Residue replacements in a nanobody against a DUF397 domain-containing protein

The starting design was a 124-residue nanobody, modelled with its CDR3 lying along a strand of the target, a DUF397 domain-containing protein from Thermomonosporaceae. All structures and rankings described here came from computation, and none was measured. Numbering is sequential along each chain and follows no antibody scheme.

Target sequence: MKNARTAELERDFPAWMVWVSRQGACWGAVRRDPKSNLTPTVIADSEDELRAALAVQPSGGELSR

Starting design: EVQLVESGGGLVQPGGSLRLSCAASGFTFSDYKMSWVRQAPGKGLEWIGRISKDGTTAYNPSLESLVTISRDNSKNTLYLQMNSLRAEDTATYYCARTDSKVIIITNDRGEAVWGQGTTVTVSS

Folding the sequences together gives this model.
């Protein structure tokens, strides 16, 4: 599902589509760009863990303001 | 010796349905969350979804309407039900035991335990 918190992550990491499970126990991000040499998917147990993982991903975290 | 063995793959016509199974052994199945992942020919790995030990599911939103993950802890078995299959659903399907708070799906299998996979072909 999408909400204000997933939208905030997408603004901070625009190369990624972000969602959260209905119970809030699973956060996911899929890279919008289909280029094969970049990490395509990150799944985390919390928003904070997903944010931290996206921040270290190539080009996704480095390109964002 | 943790083992995961997928089965139920095969040839199916477009619009068809298929249920995959993953038989688990060598660990206390009911204590772990489990995931399904697939890889289409020439593509990277795609996370399908996960099921927690209490049966709570989370899905890749692009697939959520087409798939259902379930588990039967009395049989140590994980299931993936797929409906309305299309040619783009042709892939090798893997089950995985995922212990980490963060799962990074890459072109190589970085997860702790993976099965060998079962192949689904959607073609007329």

Binder Lys101, Ile103 and Ile105 made backbone hydrogen bonds with target Asp45, Ile43 and Thr41, respectively. Binder Lys33 and Arg50 formed salt bridges with target Asp45, and binder Glu64 formed one with target Arg22. In the framework, Trp47 and Pro61 rested against target Trp19. Each design was compared with its parent, the best design up to that point.

1. The first replacement was Lys101 to Gly in CDR3. Besides its backbone bond, the lysine lay against target Asp45 and Glu49. The design ranked level with the parent, which was retained. Glycine only grazed target Ile43, Ala44 and Asp45, suggesting that the lysine's contacts brought little net benefit.

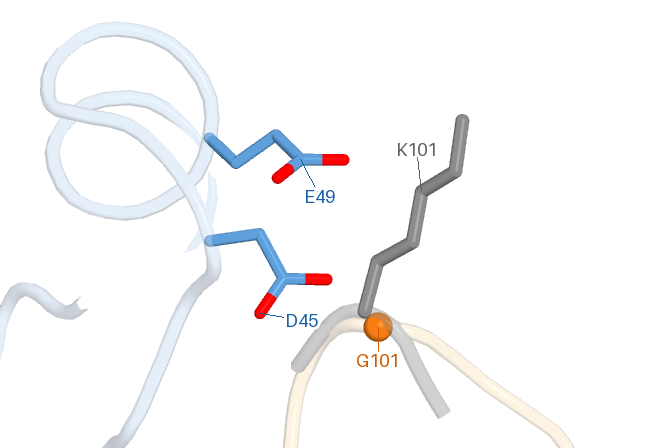
Binder Lys101 to Gly beside target Asp45 and Glu49, with the old side chain gray, the new residue orange and target residues blue. Here and below, any dashes link polar atoms that lie close in one sampled model; only those that persist from model to model count as bonds in the text.

2. Ile103 to Phe altered the CDR3 residue whose backbone paired with target Ile43. Predicted affinity rose, and this design became the parent. Phenylalanine kept the same hydrogen bond and gained no contact, so the contacts did not explain the advantage of its ring.

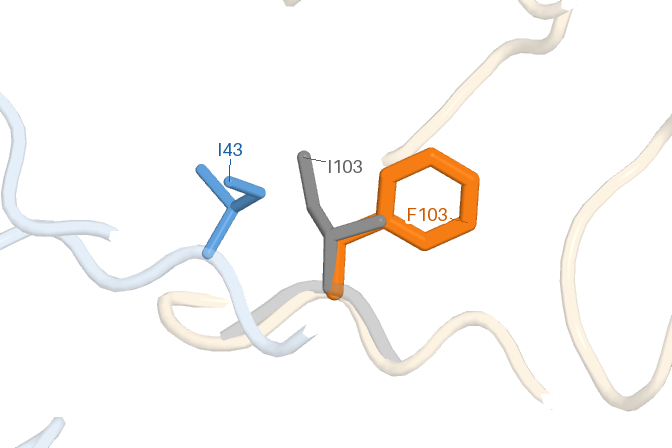
Binder Ile103 to Phe beside target Ile43.

3. Phe103 to Leu and Ile105 to Val changed the residues paired with target Ile43 and Thr41. The design scored below the parent. Both backbone bonds survived, as did the packing against target Thr41. Both side chains were smaller, but their effects could not be separated here.

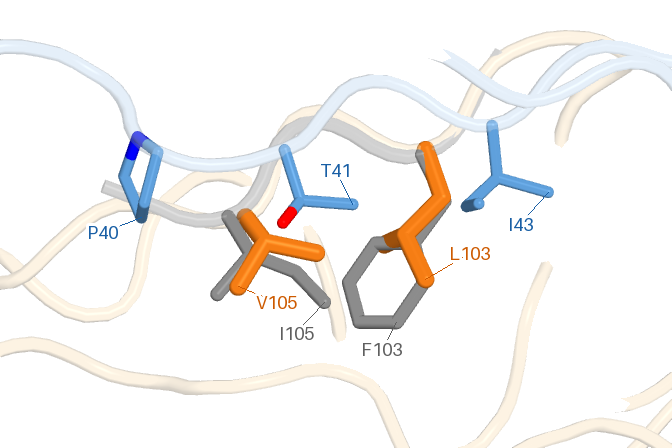
Binder Ile105 to Val and Phe103 to Leu with target Pro40, Thr41 and Ile43.

4. Asn107 to Pro replaced a CDR3 residue resting on Leu38 in a target loop. It was predicted to be harmless but was not carried forward. Proline lay against target Leu38 and Pro40, so the site apparently accepted a rigid ring without profiting from the added contact.

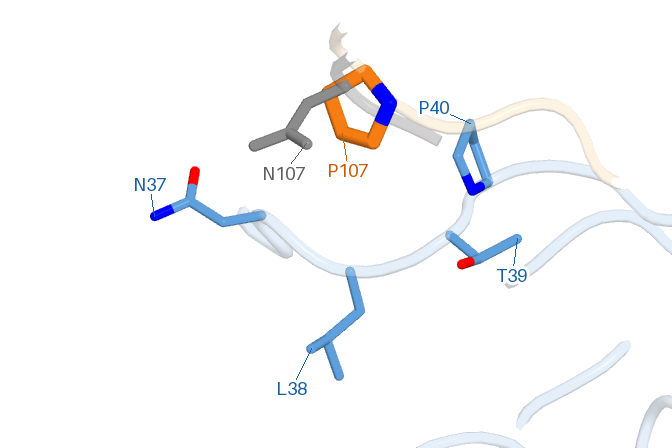
Binder Asn107 to Pro with target Asn37, Leu38, Thr39 and Pro40.

5. Asp54 to Gly, at a CDR2 position without lasting target contact, accompanied Asn107 to Pro beside target Leu38. The ranking was essentially unchanged, and the parent stayed. Glycine remained clear of the target, while proline met target Asn37 and Leu38. Neither original side chain seemed essential.

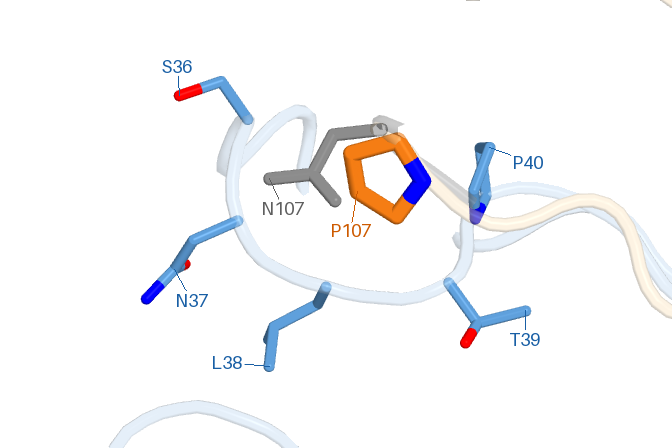
Binder Asn107 to Pro along the target loop from Ser36 to Pro40.

6. Arg50 to Val in CDR2 was combined with Ile105 to Trp. The arginine had bridged to target Asp45, hydrogen-bonded to the backbone of target Ala25 and leaned on target Cys26; the isoleucine had paired with target Thr41. The design ranked lower. Valine merely brushed target Cys26, whereas tryptophan kept the pairing and reached target Ile43, and binder Val102 met target Ala44. Losing the arginine's polar bonds was a plausible cause, though tryptophan may have contributed.

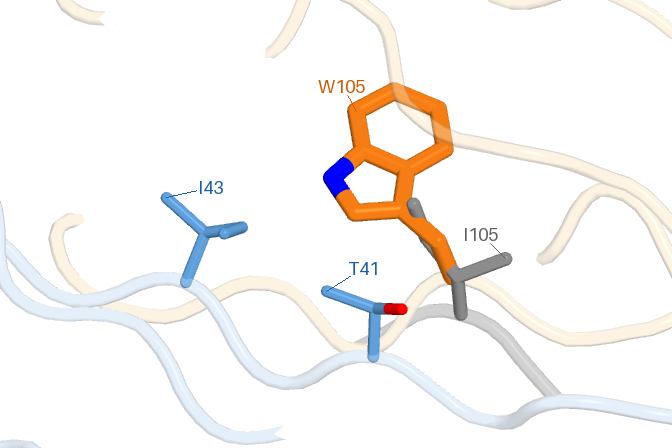
Binder Ile105 to Trp with target Thr41 and Ile43.

7. Ala58 to Met lengthened a CDR2 side chain that sat against target Cys26. The replacement was predicted to be harmful. Methionine reached target Trp19, Ser21, Cys26 and Ile43, but binder Arg50 lost its hydrogen bond to target Ala25. The extra bulk probably disturbed its surroundings more than the new packing repaid.

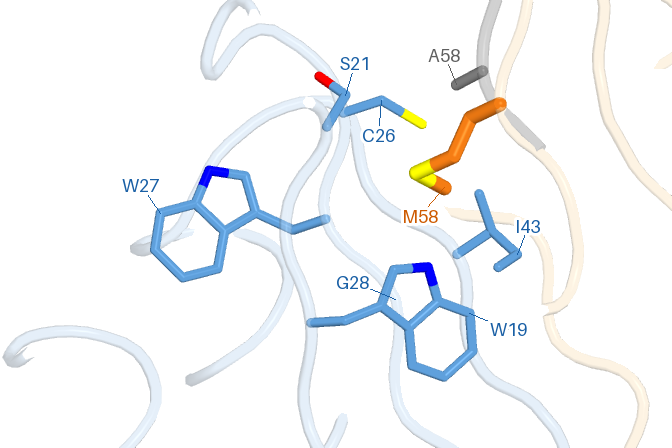
Binder Ala58 to Met among target Trp19, Ser21, Cys26, Trp27, Gly28 and Ile43.

8. This design combined Thr56 to Ser in CDR2 with Phe103 to Leu, Ile105 to Val and Asn107 to Pro. The threonine had grazed target Gln23, and the others had contacted target Ile43, Thr41 and Leu38, respectively. It was inferior by the score. Serine made no steady contact, while the CDR3 contacts persisted. The two replacements shared with design 3 were the likeliest cause.

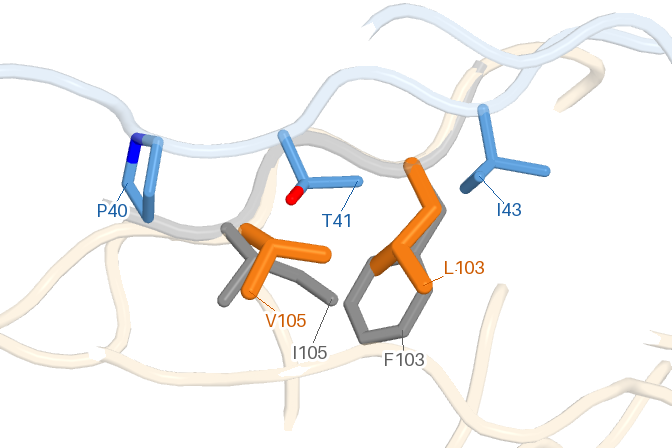
Binder Ile105 to Val and Phe103 to Leu opposite target Pro40, Thr41 and Ile43.

9. Arg50 to Asp and Thr56 to His were made together. The arginine had engaged target Ala25, Cys26 and Asp45, and the threonine had lightly touched target Gln23. Predicted affinity fell. Aspartate only skimmed target Ile43, and histidine found no stable partner. Exchanging a salt bridge for a like charge near target Asp45 was probably costly, although this was not isolated.

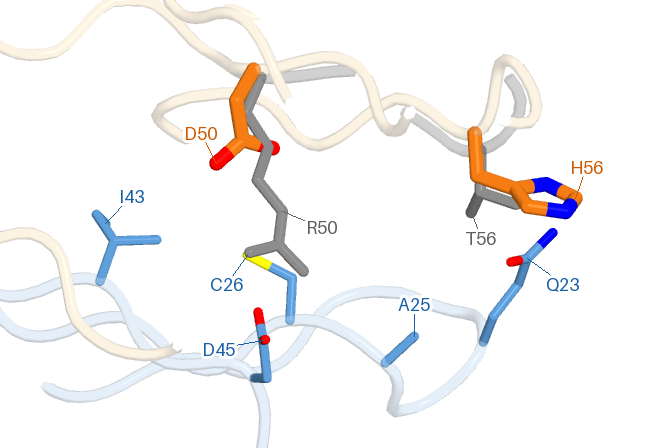
Binder Arg50 to Asp and Thr56 to His with target Gln23, Ala25, Cys26, Ile43 and Asp45.

10. Lys101 to Gly was paired with Phe103 to Leu. In the parent, the lysine contacted target Asp45 and formed a salt bridge with target Glu49, while the phenylalanine paired with target Ile43. The design scored below the parent. Both backbone bonds remained, but the lysine's other contacts disappeared. Since glycine alone had been neutral in design 1, suspicion fell mainly on leucine.

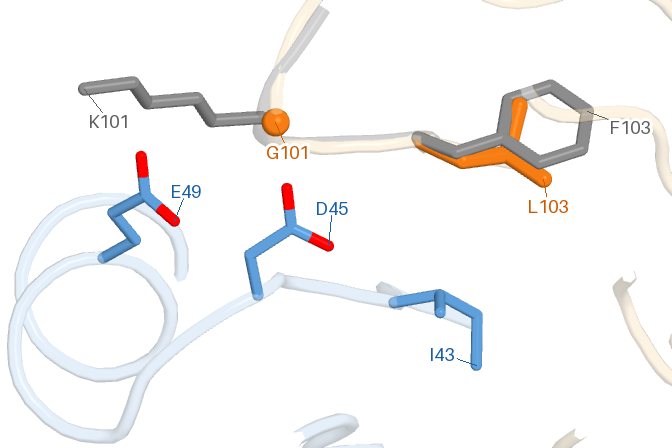
Binder Lys101 to Gly and Phe103 to Leu with target Ile43, Asp45 and Glu49.

11. Tyr59 to Phe in CDR2 joined Ile104 to Leu, Ile105 to Val and Asn107 to Pro. The tyrosine had brushed target Trp19, and the CDR3 residues had rested on target Val42, Thr41 and Leu38, respectively. The design ranked higher and became the parent. The first three positions kept their contacts, while proline lightly touched target Ser36 and Leu38 through Pro40. A subtly better fit was possible, but no single replacement could be credited.

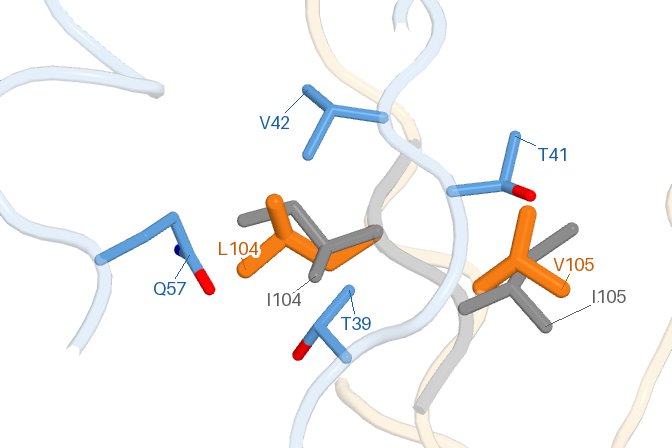
Binder Ile104 to Leu and Ile105 to Val with target Thr39, Thr41, Val42 and Gln57.

12. Phe59 to Tyr and Val105 to Ile restored the starting residues beside target Trp19 and Thr41. Together they were predicted to be harmful. Their contacts were unchanged, and binder Trp47 gained packing against target Cys26. At least one of Phe59 and Val105 therefore seemed useful, for reasons the contacts did not reveal.

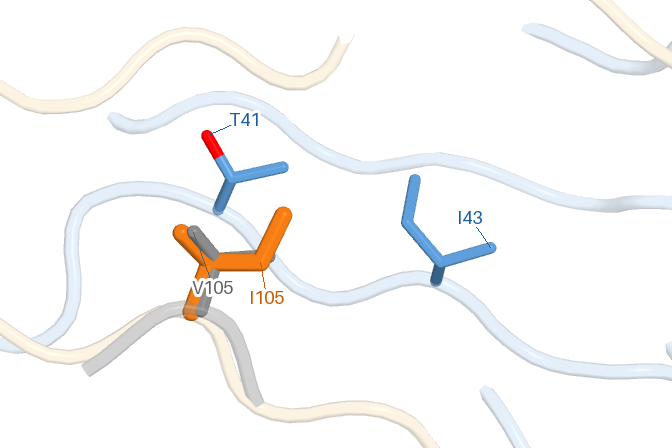
Binder Val105 to Ile with target Thr41 and Ile43.

13. Val105 to Tyr and Pro107 to Tyr placed aromatic rings where valine had paired with target Thr41 and proline had skimmed the preceding target loop. Predicted affinity fell sharply. Tyr105 still lay against target Thr41 but lacked the backbone bond, and Tyr107 only grazed target Ser36, Asn37 and Leu38. The rings may have pried this end of CDR3 from the strand.

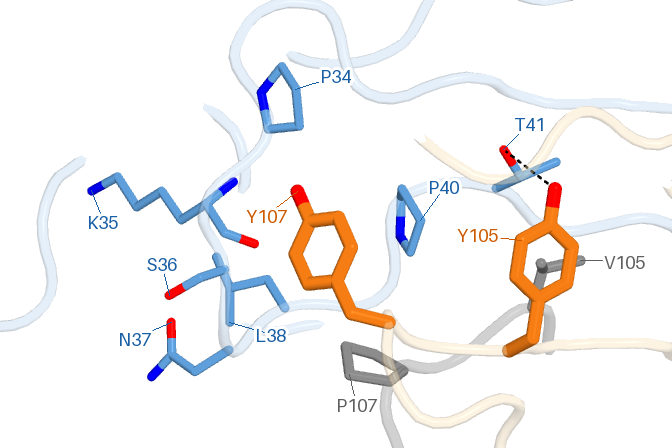
Binder Val105 to Tyr and Pro107 to Tyr with target Pro34 through Leu38, Pro40 and Thr41.

14. Thr98 to His and Lys101 to Gly both lay in CDR3. The threonine had no persistent target contact, whereas the lysine engaged target Asp45 and Glu49. The design scored above the parent and took its place. Histidine brushed target Ile43, glycine kept the backbone bond to target Asp45, and binder Val102 and Thr106 gained packing against target Ala53 and Thr39, respectively. The loop may have settled more closely, though neither replacement was tested alone on this parent.

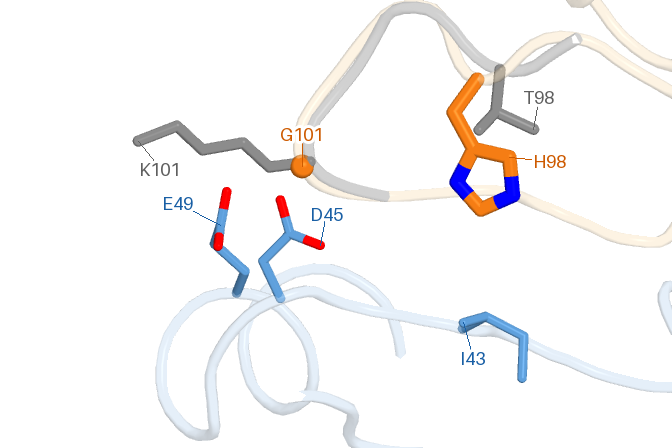
Binder Lys101 to Gly and Thr98 to His with target Ile43, Asp45 and Glu49.

15. Ser52 to Asp and Thr56 to Ser, at CDR2 positions without steady contacts, were combined with Phe59 to Tyr near target Trp19 and Phe103 to Leu opposite target Ile43. The design ranked lower. Contacts at all four positions were unchanged and offered no explanation. Every design containing Leu103 had scored below its parent, although always alongside other replacements.

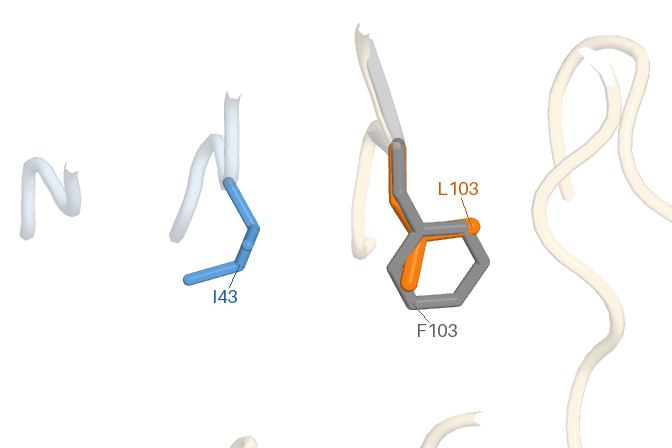
Binder Phe103 to Leu beside target Ile43.

16. Val105 to Thr exchanged a methyl for a hydroxyl in the residue paired with and packed against target Thr41. The result was inferior by the score. Threonine kept those contacts, touched target Pro40 and added a hydrogen bond to the backbone of target Thr41. That bond perhaps failed to repay the cost of removing water from the hydroxyl.

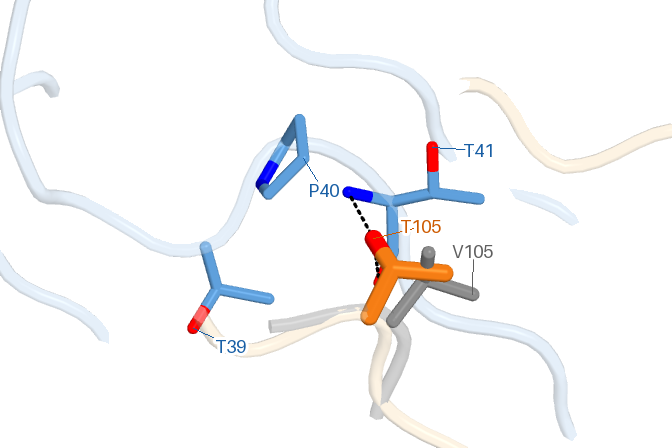
Binder Val105 to Thr with target Thr39, Pro40 and Thr41.

17. Val105 to His put a polar ring in place of the same valine against target Thr41. The design scored far below the parent. Histidine lost both the pairing and the packing there, forming a backbone hydrogen bond to target Thr39 instead. Binder Leu104 also met target Thr39, and binder Arg50 lost its bond to target Ala25, suggesting a wider shift of the interface.

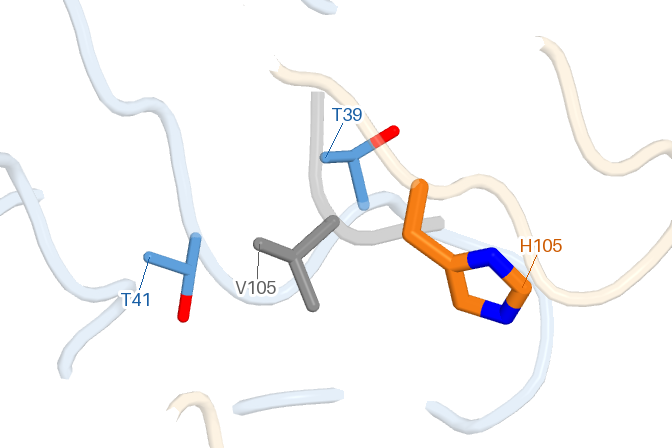
Binder Val105 to His with target Thr39 and Thr41.

Design 14 was the best overall. It ranked far above the starting design, and its interface was predicted with confidence. It carried Tyr59 to Phe, Thr98 to His, Lys101 to Gly, Ile103 to Phe, Ile104 to Leu, Ile105 to Val and Asn107 to Pro.

Final design: EVQLVESGGGLVQPGGSLRLSCAASGFTFSDYKMSWVRQAPGKGLEWIGRISKDGTTAFNPSLESLVTISRDNSKNTLYLQMNSLRAEDTATYYCARHDSGVFLVTPDRGEAVWGQGTTVTVSS

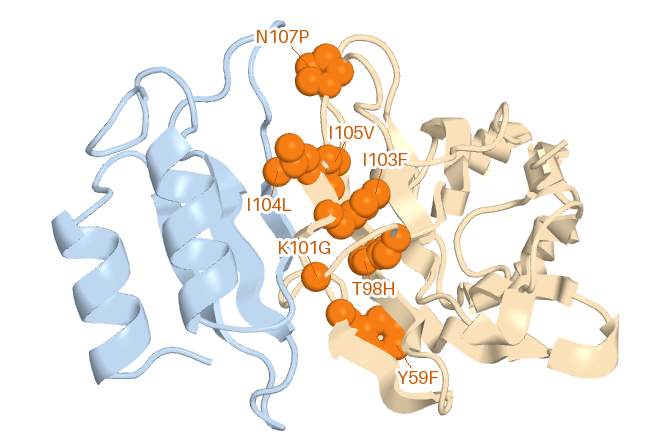
The final complex, with the target pale blue, the binder pale orange and side chains that differ from the start as orange spheres.

The predictions favored a binder whose backbone at positions 101, 103 and 105 paired with target Asp45, Ile43 and Thr41. Position 101 needed no side chain, while 103 did best with aromatic phenylalanine, the only replacement predicted to be helpful on its own. Position 105 favored small, nonpolar valine. Phe59, His98, Leu104 and Pro107 were supported only in combination.

Around this strand, the favored designs kept positive Lys33 and Arg50 beside target Asp45, negative Glu64 beside target Arg22, small Ala58 against target Cys26, and hydrophobic Trp47 and Pro61 on target Trp19. The predictions argued against methionine at 58 and threonine or histidine at 105. From combined replacements, they also argued against losing Arg50, leucine at 103, and tyrosine or tryptophan at 105. Added contacts did not reliably raise predicted affinity, and both of the largest falls accompanied loss of the backbone bond to target Thr41.